# Fitting a helical minibinder to an aromatic and charged surface

Exposed aromatic rings and charged side chains make different demands on a binding partner. Rings favor nonpolar cover, while charges need water or a complementary polar group. Both lie close together on our target, a KH-like RNA-binding domain-containing protein from rat.

Target sequence: SRGISETEMDAANENSWWMIPENFESPFVFFIDEDQEQHIFGHGDEYLRCVEEHSNTFIQLERWFTASGQTRVTVVGPFRSKHWLVDMIWNLCNQEACHRARGQEMLDLVRKQPLTRAHLDASLTVQARDIKDLVTTWD

Starting binder, 67 residues: MKEEERKILKKILLKILRRYGFPDPSSLLKILPAYKEFTKADEGELKKIIKEVLKEYKKEKKEKKKK

Structure prediction before any mutation:
């Protein structure tokens, strides 16, 4: 049984998204305010892991990166996953209430369950252009 | 590879180790060539990064045992 568990971990590692090198290309980099960070990831990052696991990403937070106290966020993962997360955050941080409501629905969704292909595709078709202005890459 | 990118990669690899574990070195060796191709780093730099990550991970395990 212990050998089976180790074999299962090795097999999962071979099939996991983080074992695929393309998913580490062109990480998305952007900035959010402290309030927004706590809203999205929770106090002490209590929701960070579930957001990462449900979106198939790894997220690095660098708090107090700017003089004004903003956090620099780096997202590594498949393009569709990175795009979805930035779309959610763009909506959450929007001045318009309808966008904030959509962002909150997306946040509740990713906290609750793994994102499906349909969730990811819907984000790509509606808001790709707006997100481009928010994000830089390492390139 | 830029130094800033190198630091973030090491943090992400540590997160992978903490969350999923690599119960033996062969698991890490399986991913080494793939990272070389896509990070544009040569094999020597990737090995150095992985050694540094494993050293930090082992240090964290020892500190937890003392508590």
């Amino acid at each position: 049984s212990r050998g089976i568990s180790e074999t299962e971990m090795d097999a999962a590692n071979e099939n996991s998204w983080w074992m695929i090198p393309e998913n580490f290309e062109s990480p998305f980099v952007f900035f959010i305010d402290e309030d927004q960070e706590q809203h999205i990831f929770g106090h002490g990052d209590e929701y960070l892991r579930c957001v990462e696991e449900h979106s198939n990403t790894f997220i690095q937070l660098e708090r107090w990166f700017t003089a004004s106290g903003q956090t620099r966020v780096t997202v590594v993962g498949p393009f569709r996953s990175k795009h979805w997360l930035v779309d959610m955050i763009w909506n959450l941080c929007n001045q318009e209430a309808c966008h904030r409501a959509r962002g909150q629905e997306m946040l509740d969704l990713v906290r609750k369950q793994p994102l499906t292909r349909a969730h990811l595709d819907a984000s790509l078709t509606v808001q790709a252009r707006d997100i481009k202005d928010l994000v830089t890459t390492w390139d | 590879m830029k130094e800033e990118e190198r630091k973030i990669l090491k943090k992400i690899l540590l997160k992978i180790l903490r969350r999923y574990g690599f119960p033996d070195p062969s698991s890490l060796l399986k991913i080494l060539p793939a990272y070389k191709e896509f990070t544009k780093a040569d094999e020597g730099e990737l090995k150095k990064i992985i050694k540094e990550v494993l050293k930090e991970y082992k240090k964290e395990k020892k500190e937890k045992k003392k508590k």

All structures here, and all judgments of whether binding rises, falls or holds, are computed rather than measured.

At the start, the binder's first helix runs from target Arg72 and Trp138, across Phe58, to Glu52 and Trp18. Its third helix meets target Pro21 and Phe24. Replacements are always in the binder, and each variant is built from the best design so far.

## The rim around target Met19 and Phe24

With lysine 30 to tyrosine and tyrosine 35 to tryptophan, the binder is predicted to perform like the starting design. Where lysine grazed target Met19, the new tyrosine lies against Met19 and Trp18 and hydrogen-bonds to the latter's backbone. Binder Trp35 keeps target Phe24 and adds Trp138. The added contacts bring no evident gain, and neither replacement is kept.

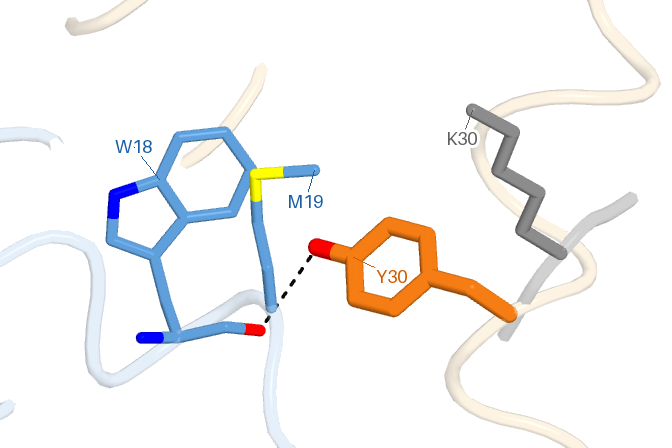
Lysine 30 (gray, superimposed on the new pose) to tyrosine (orange), beside target Trp18 and Met19 (blue). In every panel, a dashed line is a polar contact in that particular model; the description keeps to bonds found in a majority of the models.

The phenylalanine 38 to leucine variant's computed binding parallels that of the starting design. The ring has no persistent target contact, so there may be little to lose, though leucine's placement is uncertain. Phenylalanine stays.

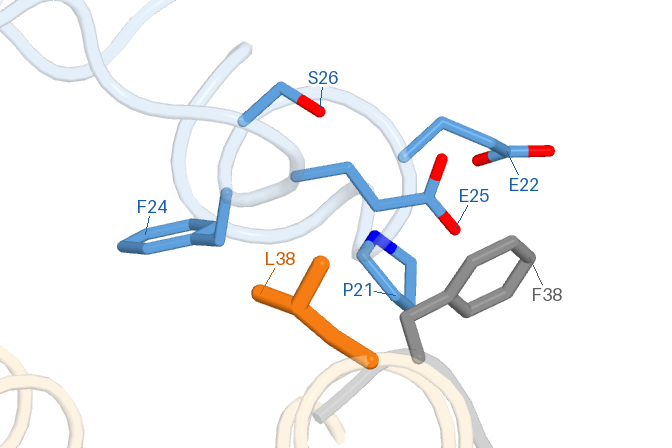
Phenylalanine 38 to leucine, overlaid on the earlier pose near target Pro21, Phe24 and Glu25.

## The first helix along the target's strands

Following lysine 2 to glutamate, isoleucine 16 to asparagine and phenylalanine 38 to glutamine, the modelled complex shows impaired binding. Of the original residues, only binder Ile16 steadily engages the target, at Trp18, Phe24 and Phe58. An amide probably suits those rings poorly, but the variant cannot be placed reliably and no replacement is isolated.

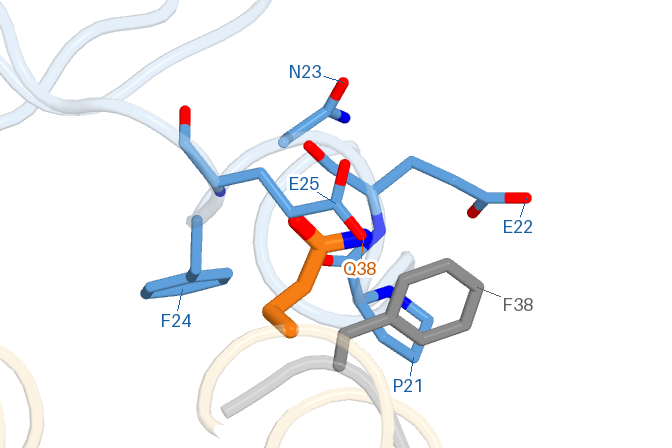
Phenylalanine 38 to glutamine, overlaid on the earlier pose near target Pro21, Phe24 and Glu25.

With lysine 15 to isoleucine, aspartate 24 to tyrosine and isoleucine 31 to threonine, the binder is expected to bind less tightly. Binder Lys15 forms a salt bridge with target Glu52 and a hydrogen bond to the Ile59 backbone, and an isoleucine side chain can do neither. That is a plausible cause, since the other two positions had little target contact, although the new geometry is uncertain.

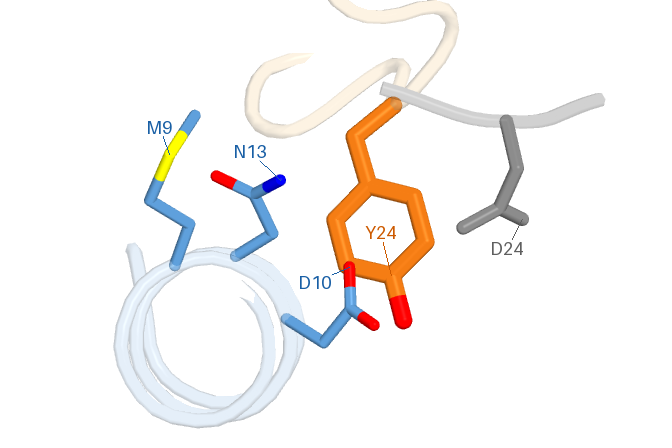
Aspartate 24 to tyrosine, overlaid on the earlier pose near target Met9, Asp10 and Asn13.

Changing lysine 7 to arginine and isoleucine 8 to leucine is predicted to benefit binding. Binder Leu8 keeps the contact with target Trp138 and adds Gln60, which also gains a hydrogen bond from binder Lys11. Position 7, previously free, now brings its positive charge near target Arg72. That is hardly attractive, so leucine's shape is the likelier explanation. Both replacements are carried forward.

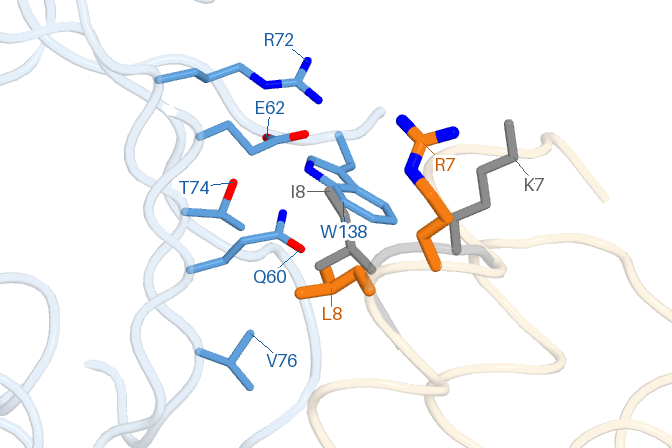
Lysine 7 to arginine and isoleucine 8 to leucine, with target Gln60, Glu62, Arg72 and Trp138.

## The aromatic patch and its neighbors

Given isoleucine 31 to leucine and tyrosine 35 to aspartate, the variant is expected to fall far short of the best design so far. Both original residues rest against target Phe24. No dependable arrangement emerges for the variant, but exchanging a ring for a carboxylate beside that nonpolar surface may be costly.

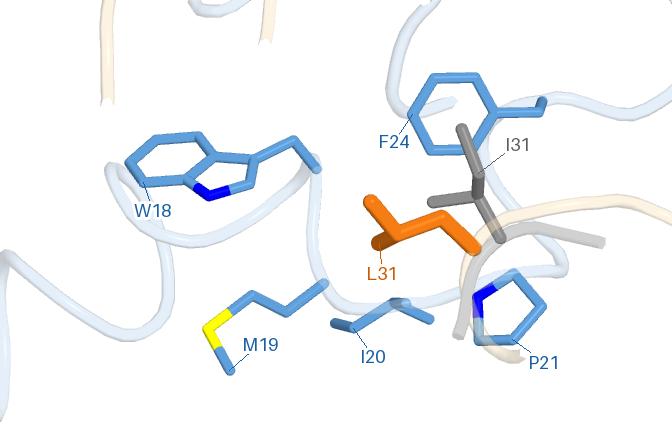
Isoleucine 31 to leucine, with target Trp18, Met19 and Phe24.

Carrying lysine 11 to asparagine, isoleucine 16 to leucine and isoleucine 31 to leucine, the binder is predicted to outperform the best design so far. The shorter Asn11 preserves the hydrogen bond to target Gln60, Leu16 still covers target Trp18 and Phe58, and position 31 moves from target Phe24 to Met19. Binder Arg19 also gains contact with target Glu53. All three are kept and share the credit. Leu31's presence here suggests that aspartate was the previous variant's main problem.

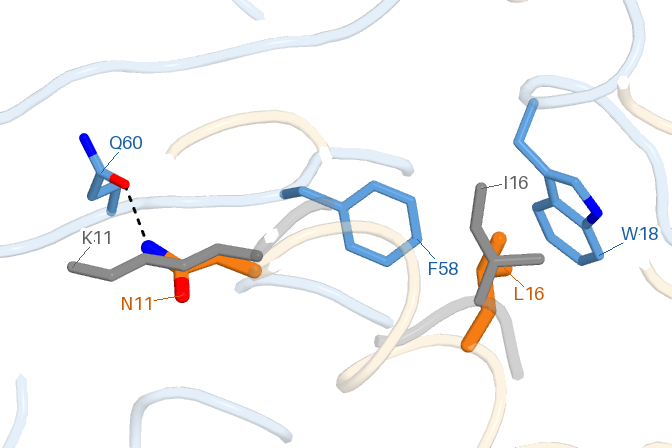
Lysine 11 to asparagine and isoleucine 16 to leucine, with target Trp18, Phe58 and Gln60.

For leucine 8 to isoleucine with leucine 16 to glutamate, computed binding falls far below that of the best design so far. Binder Leu8 had nestled among target Gln60, Thr74, Val76 and Trp138, and Leu16 against target Trp18 and Phe58. The new pose is unresolved. Burying a charge against those rings is probably expensive, and isoleucine's different branching may add to the loss.

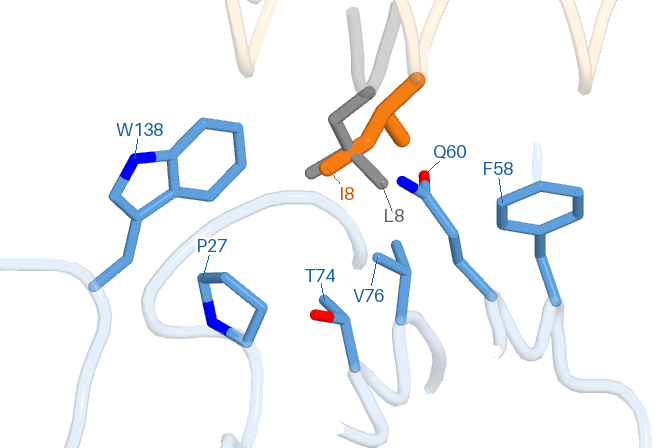
Leucine 8 to isoleucine, with target Gln60, Thr74, Val76 and Trp138.

## The two flanks, at target Arg72 and Pro21

After glutamate 4 to leucine and arginine 18 to lysine, the complex shows weaker predicted binding. Binder Leu4 touches target Arg72 and Trp138 but cannot reproduce glutamate's salt bridge to the arginine. Position 18 loses only a glancing contact with target Arg49, while binder Arg19 leaves target Glu53. The missing charge pair seems the simplest explanation.

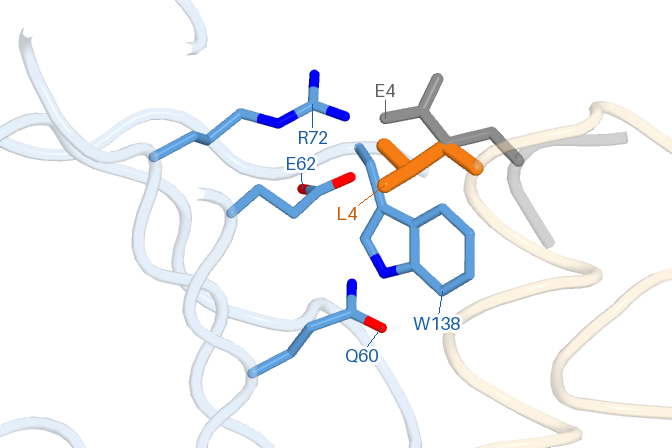
Glutamate 4 to leucine, with target Arg72 and Trp138.

With alanine 34 to glycine and phenylalanine 38 to isoleucine, the binder is expected to bind more tightly. Alanine rested on target Pro21, whereas glycine only brushes Pro21 and Phe24. Isoleucine maintains the contact with target Phe24 that position 38 has by now acquired. Binder Leu32 gains target Phe24 as binder Tyr35 loses it, and binder Pro33 reaches target Met19 and Pro21. Smaller side chains may let this segment settle differently. Both replacements are kept.

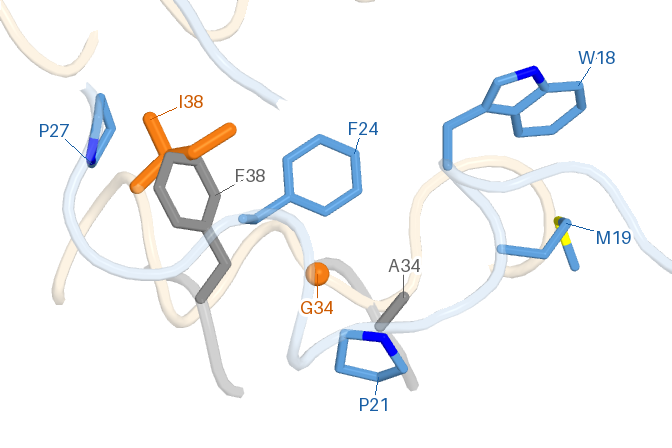
Alanine 34 to glycine and phenylalanine 38 to isoleucine, with target Met19, Pro21 and Phe24.

## The charged borders at target Glu52 and Glu25

Together, leucine 8 to isoleucine, arginine 19 to methionine and glutamate 37 to methionine are predicted to be strongly detrimental. Binder Arg19 had paired with target Glu52, which methionine cannot do, and Leu8 had fitted beside target Val76 and Trp138. Any relief of repulsion between binder Glu37 and target Glu25 apparently fails to compensate. Without a trustworthy pose, these remain inferences.

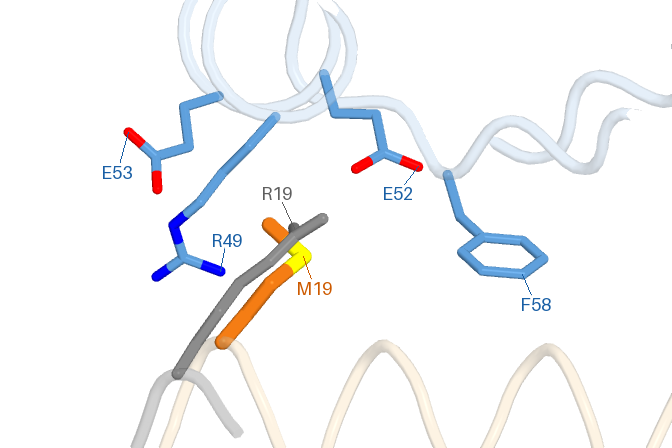
Arginine 19 to methionine, with target Arg49, Glu52, Glu53 and Phe58.

Given leucine 31 to lysine, proline 33 to tyrosine and isoleucine 38 to phenylalanine, the variant is expected to fall short of the best design so far. Position 31 trades target Trp18, its current partner, for Met19. Tyrosine loses proline's hold on target Met19 and Pro21, and phenylalanine loses isoleucine's on Phe24. Larger side chains do not necessarily cover more of a target.

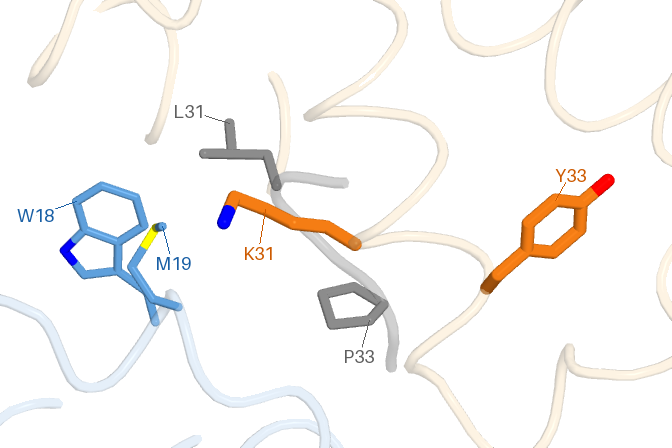
Leucine 31 to lysine and proline 33 to tyrosine near target Trp18 and Met19, with the old binder superimposed.

With isoleucine 38 to glutamate alone, the binder is predicted to underperform the best design so far. The side chain leaves target Phe24 and sits near target Glu25 and Asp139, both negative like itself. Lost nonpolar contact and charge repulsion probably act together.

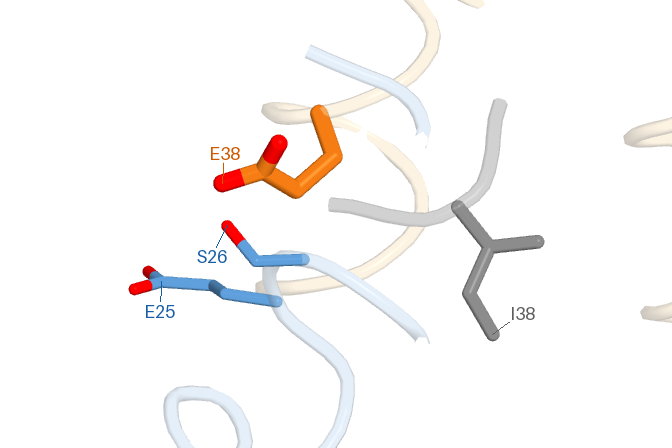
Isoleucine 38 to glutamate near target Glu25 and Ser26, with the old binder superimposed.

## The center around target Phe58

For glutamate 4 to alanine, leucine 16 to proline and leucine 32 to phenylalanine, modelled binding is far poorer than in the best design so far. The original residues supplied the salt bridge to target Arg72 and cover for Trp18, Phe58 and Phe24. The new contacts cannot be assigned. Proline lacks a backbone amide hydrogen and may disrupt the first helix, though any of the three could contribute.

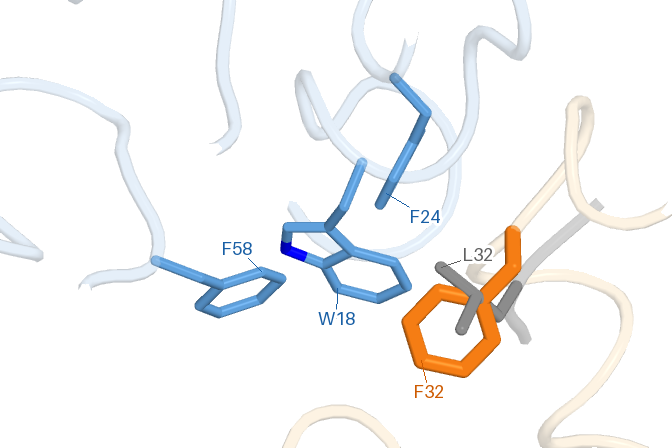
Leucine 32 to phenylalanine, overlaid on the earlier pose near target Trp18, Phe24 and Phe58.

Following arginine 19 to glutamate and lysine 30 to glutamine, the complex shows greatly impaired predicted binding. Binder Glu19 still touches target Arg49 but loses the Glu52 salt bridge and the Phe58 contact. Binder Lys15 also loses its hydrogen bond to the target backbone, and Leu16 leaves target Phe58. Position 30 skims target Met19 as before. The target's Glu52 and Glu53 appear to matter more than its Arg49 in setting the preferred charge.

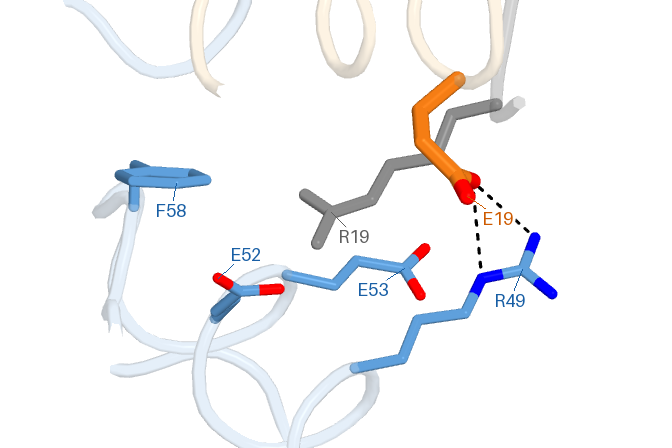
Arginine 19 to glutamate, with target Arg49, Glu52, Glu53 and Phe58.

With isoleucine 12 to threonine, proline 33 to lysine and lysine 59 to arginine, the binder is expected to bind much less tightly. The pose shifts. Binder Thr12 retains target Phe58 and adds Phe24, but brings a hydroxyl to nonpolar surroundings. Lysine loses proline's contacts with target Met19 and Pro21. Either change could be responsible, while position 59 remains off the interface.

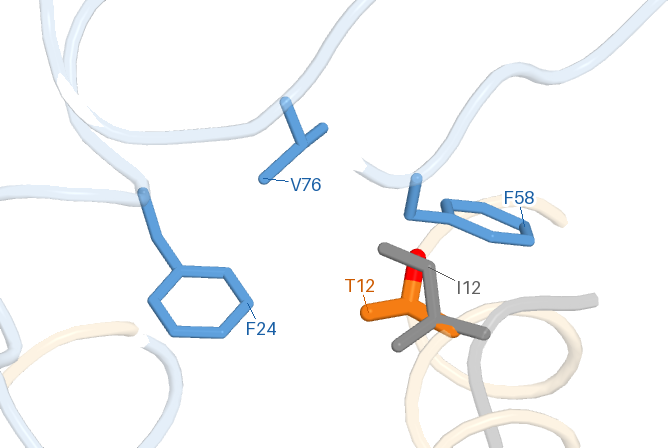
Isoleucine 12 to threonine, with target Phe24, Phe58 and Val76.

## The surroundings of target Trp18

Changing tyrosine 20 to glutamate and proline 33 to alanine is predicted to be detrimental. Binder Glu20 still meets target Trp18, though a carboxylate is probably a poorer partner than a ring. Alanine gives up proline's contacts with target Met19 and Pro21, and binder Leu32 leaves target Phe24.

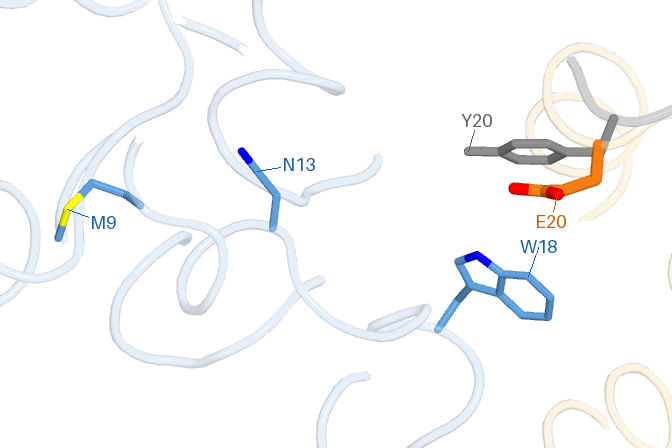
Tyrosine 20 to glutamate, with target Met9, Asn13 and Trp18.

Given leucine 17 to methionine, the variant is expected to surpass the best design so far. Neither side chain makes lasting contact with the target, yet binder Phe22, Leu28 and Leu32 all gain contact with target Trp18. The effect seems indirect: flexible methionine may adjust the binder's internal packing so that these residues gather around the ring. It is carried forward.

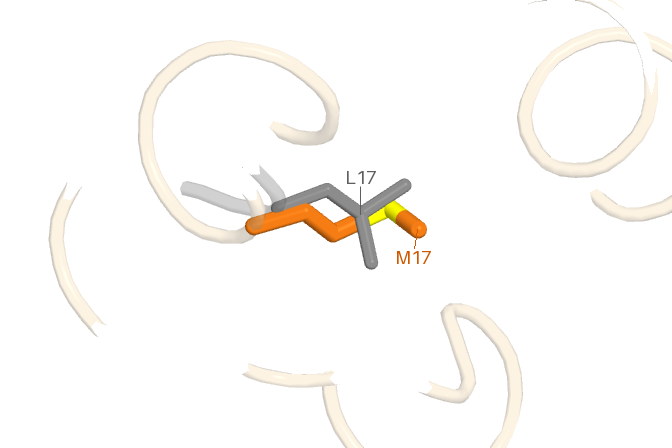
Leucine 17 to methionine, with no target residue near enough to show.

With lysine 30 to histidine, the binder is predicted to underperform the best design so far by a wide margin. Lysine had no stable target partner, and histidine only grazes target Pro21. Binder Leu28 and Leu32 both lose target Trp18, which may account for the drop. The local contacts do not explain it, and bulk alone is unlikely, since tyrosine was tolerated here in an earlier variant.

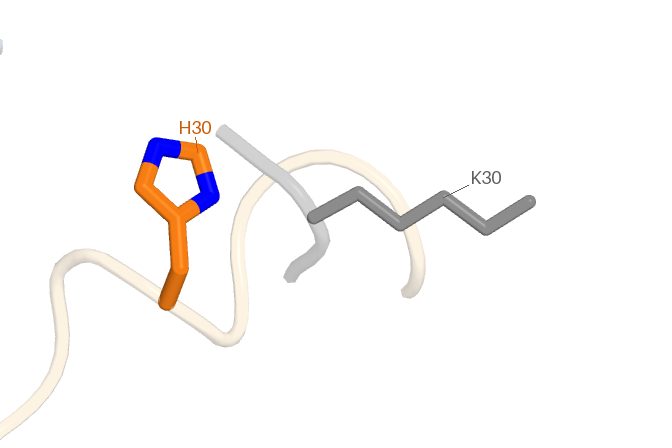
Lysine 30 to histidine, with the old binder superimposed and no target residue near enough to show.

## The whole interface

The best design overall is the variant that introduced Met17. It also carries Arg7, Leu8, Asn11, Leu16, Leu31, Gly34 and Ile38. Its interface is modelled with confidence, and it is predicted to bind far better than the starting design.

Final sequence: MKEEERRLLKNILLKLMRRYGFPDPSSLLKLLPGYKEITKADEGELKKIIKEVLKEYKKEKKEKKKK

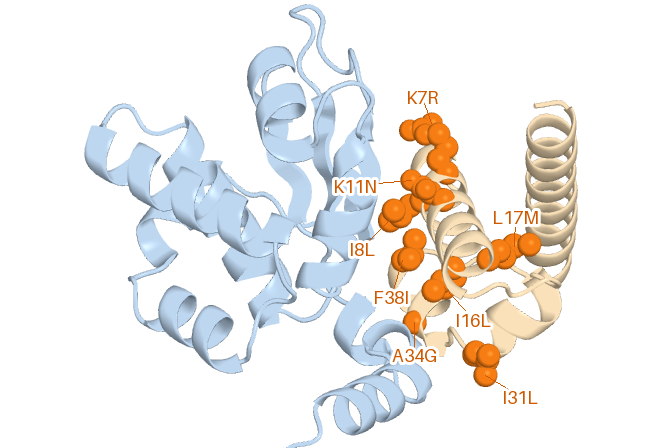
The final complex, with the target pale blue, the binder pale orange and side chains that differ from the start as orange spheres.

The predictions favor a nonpolar stripe along the binder's first helix: Leu8 against target Val76 and Trp138, Ile12 on target Phe58, and Leu16 spanning target Phe58 and Trp18. Binder Tyr20, Phe22, Leu28 and Leu32 surround that same Trp18, apparently helped indirectly by Met17. At the rim, they favor binder Pro33 on target Pro21 and an aliphatic residue at position 38 on target Phe24.

Around this center, the favored polar residues have matching partners. Binder Glu4 pairs with target Arg72, binder Arg7 with target Glu62, and binder Asn11 with target Gln60. Binder Lys15 and Arg19 offer long, positive side chains to target Glu52, with the arginine also reaching Glu53.

The changes to avoid are mostly inferred from combined replacements: polar residues at binder positions 12 and 16, proline within the first helix, loss of the charges at 4, 15 and 19, loss of Pro33, and acidic residues at 20 or 35. Glutamate at 38 and histidine at 30 each weaken predicted binding on their own.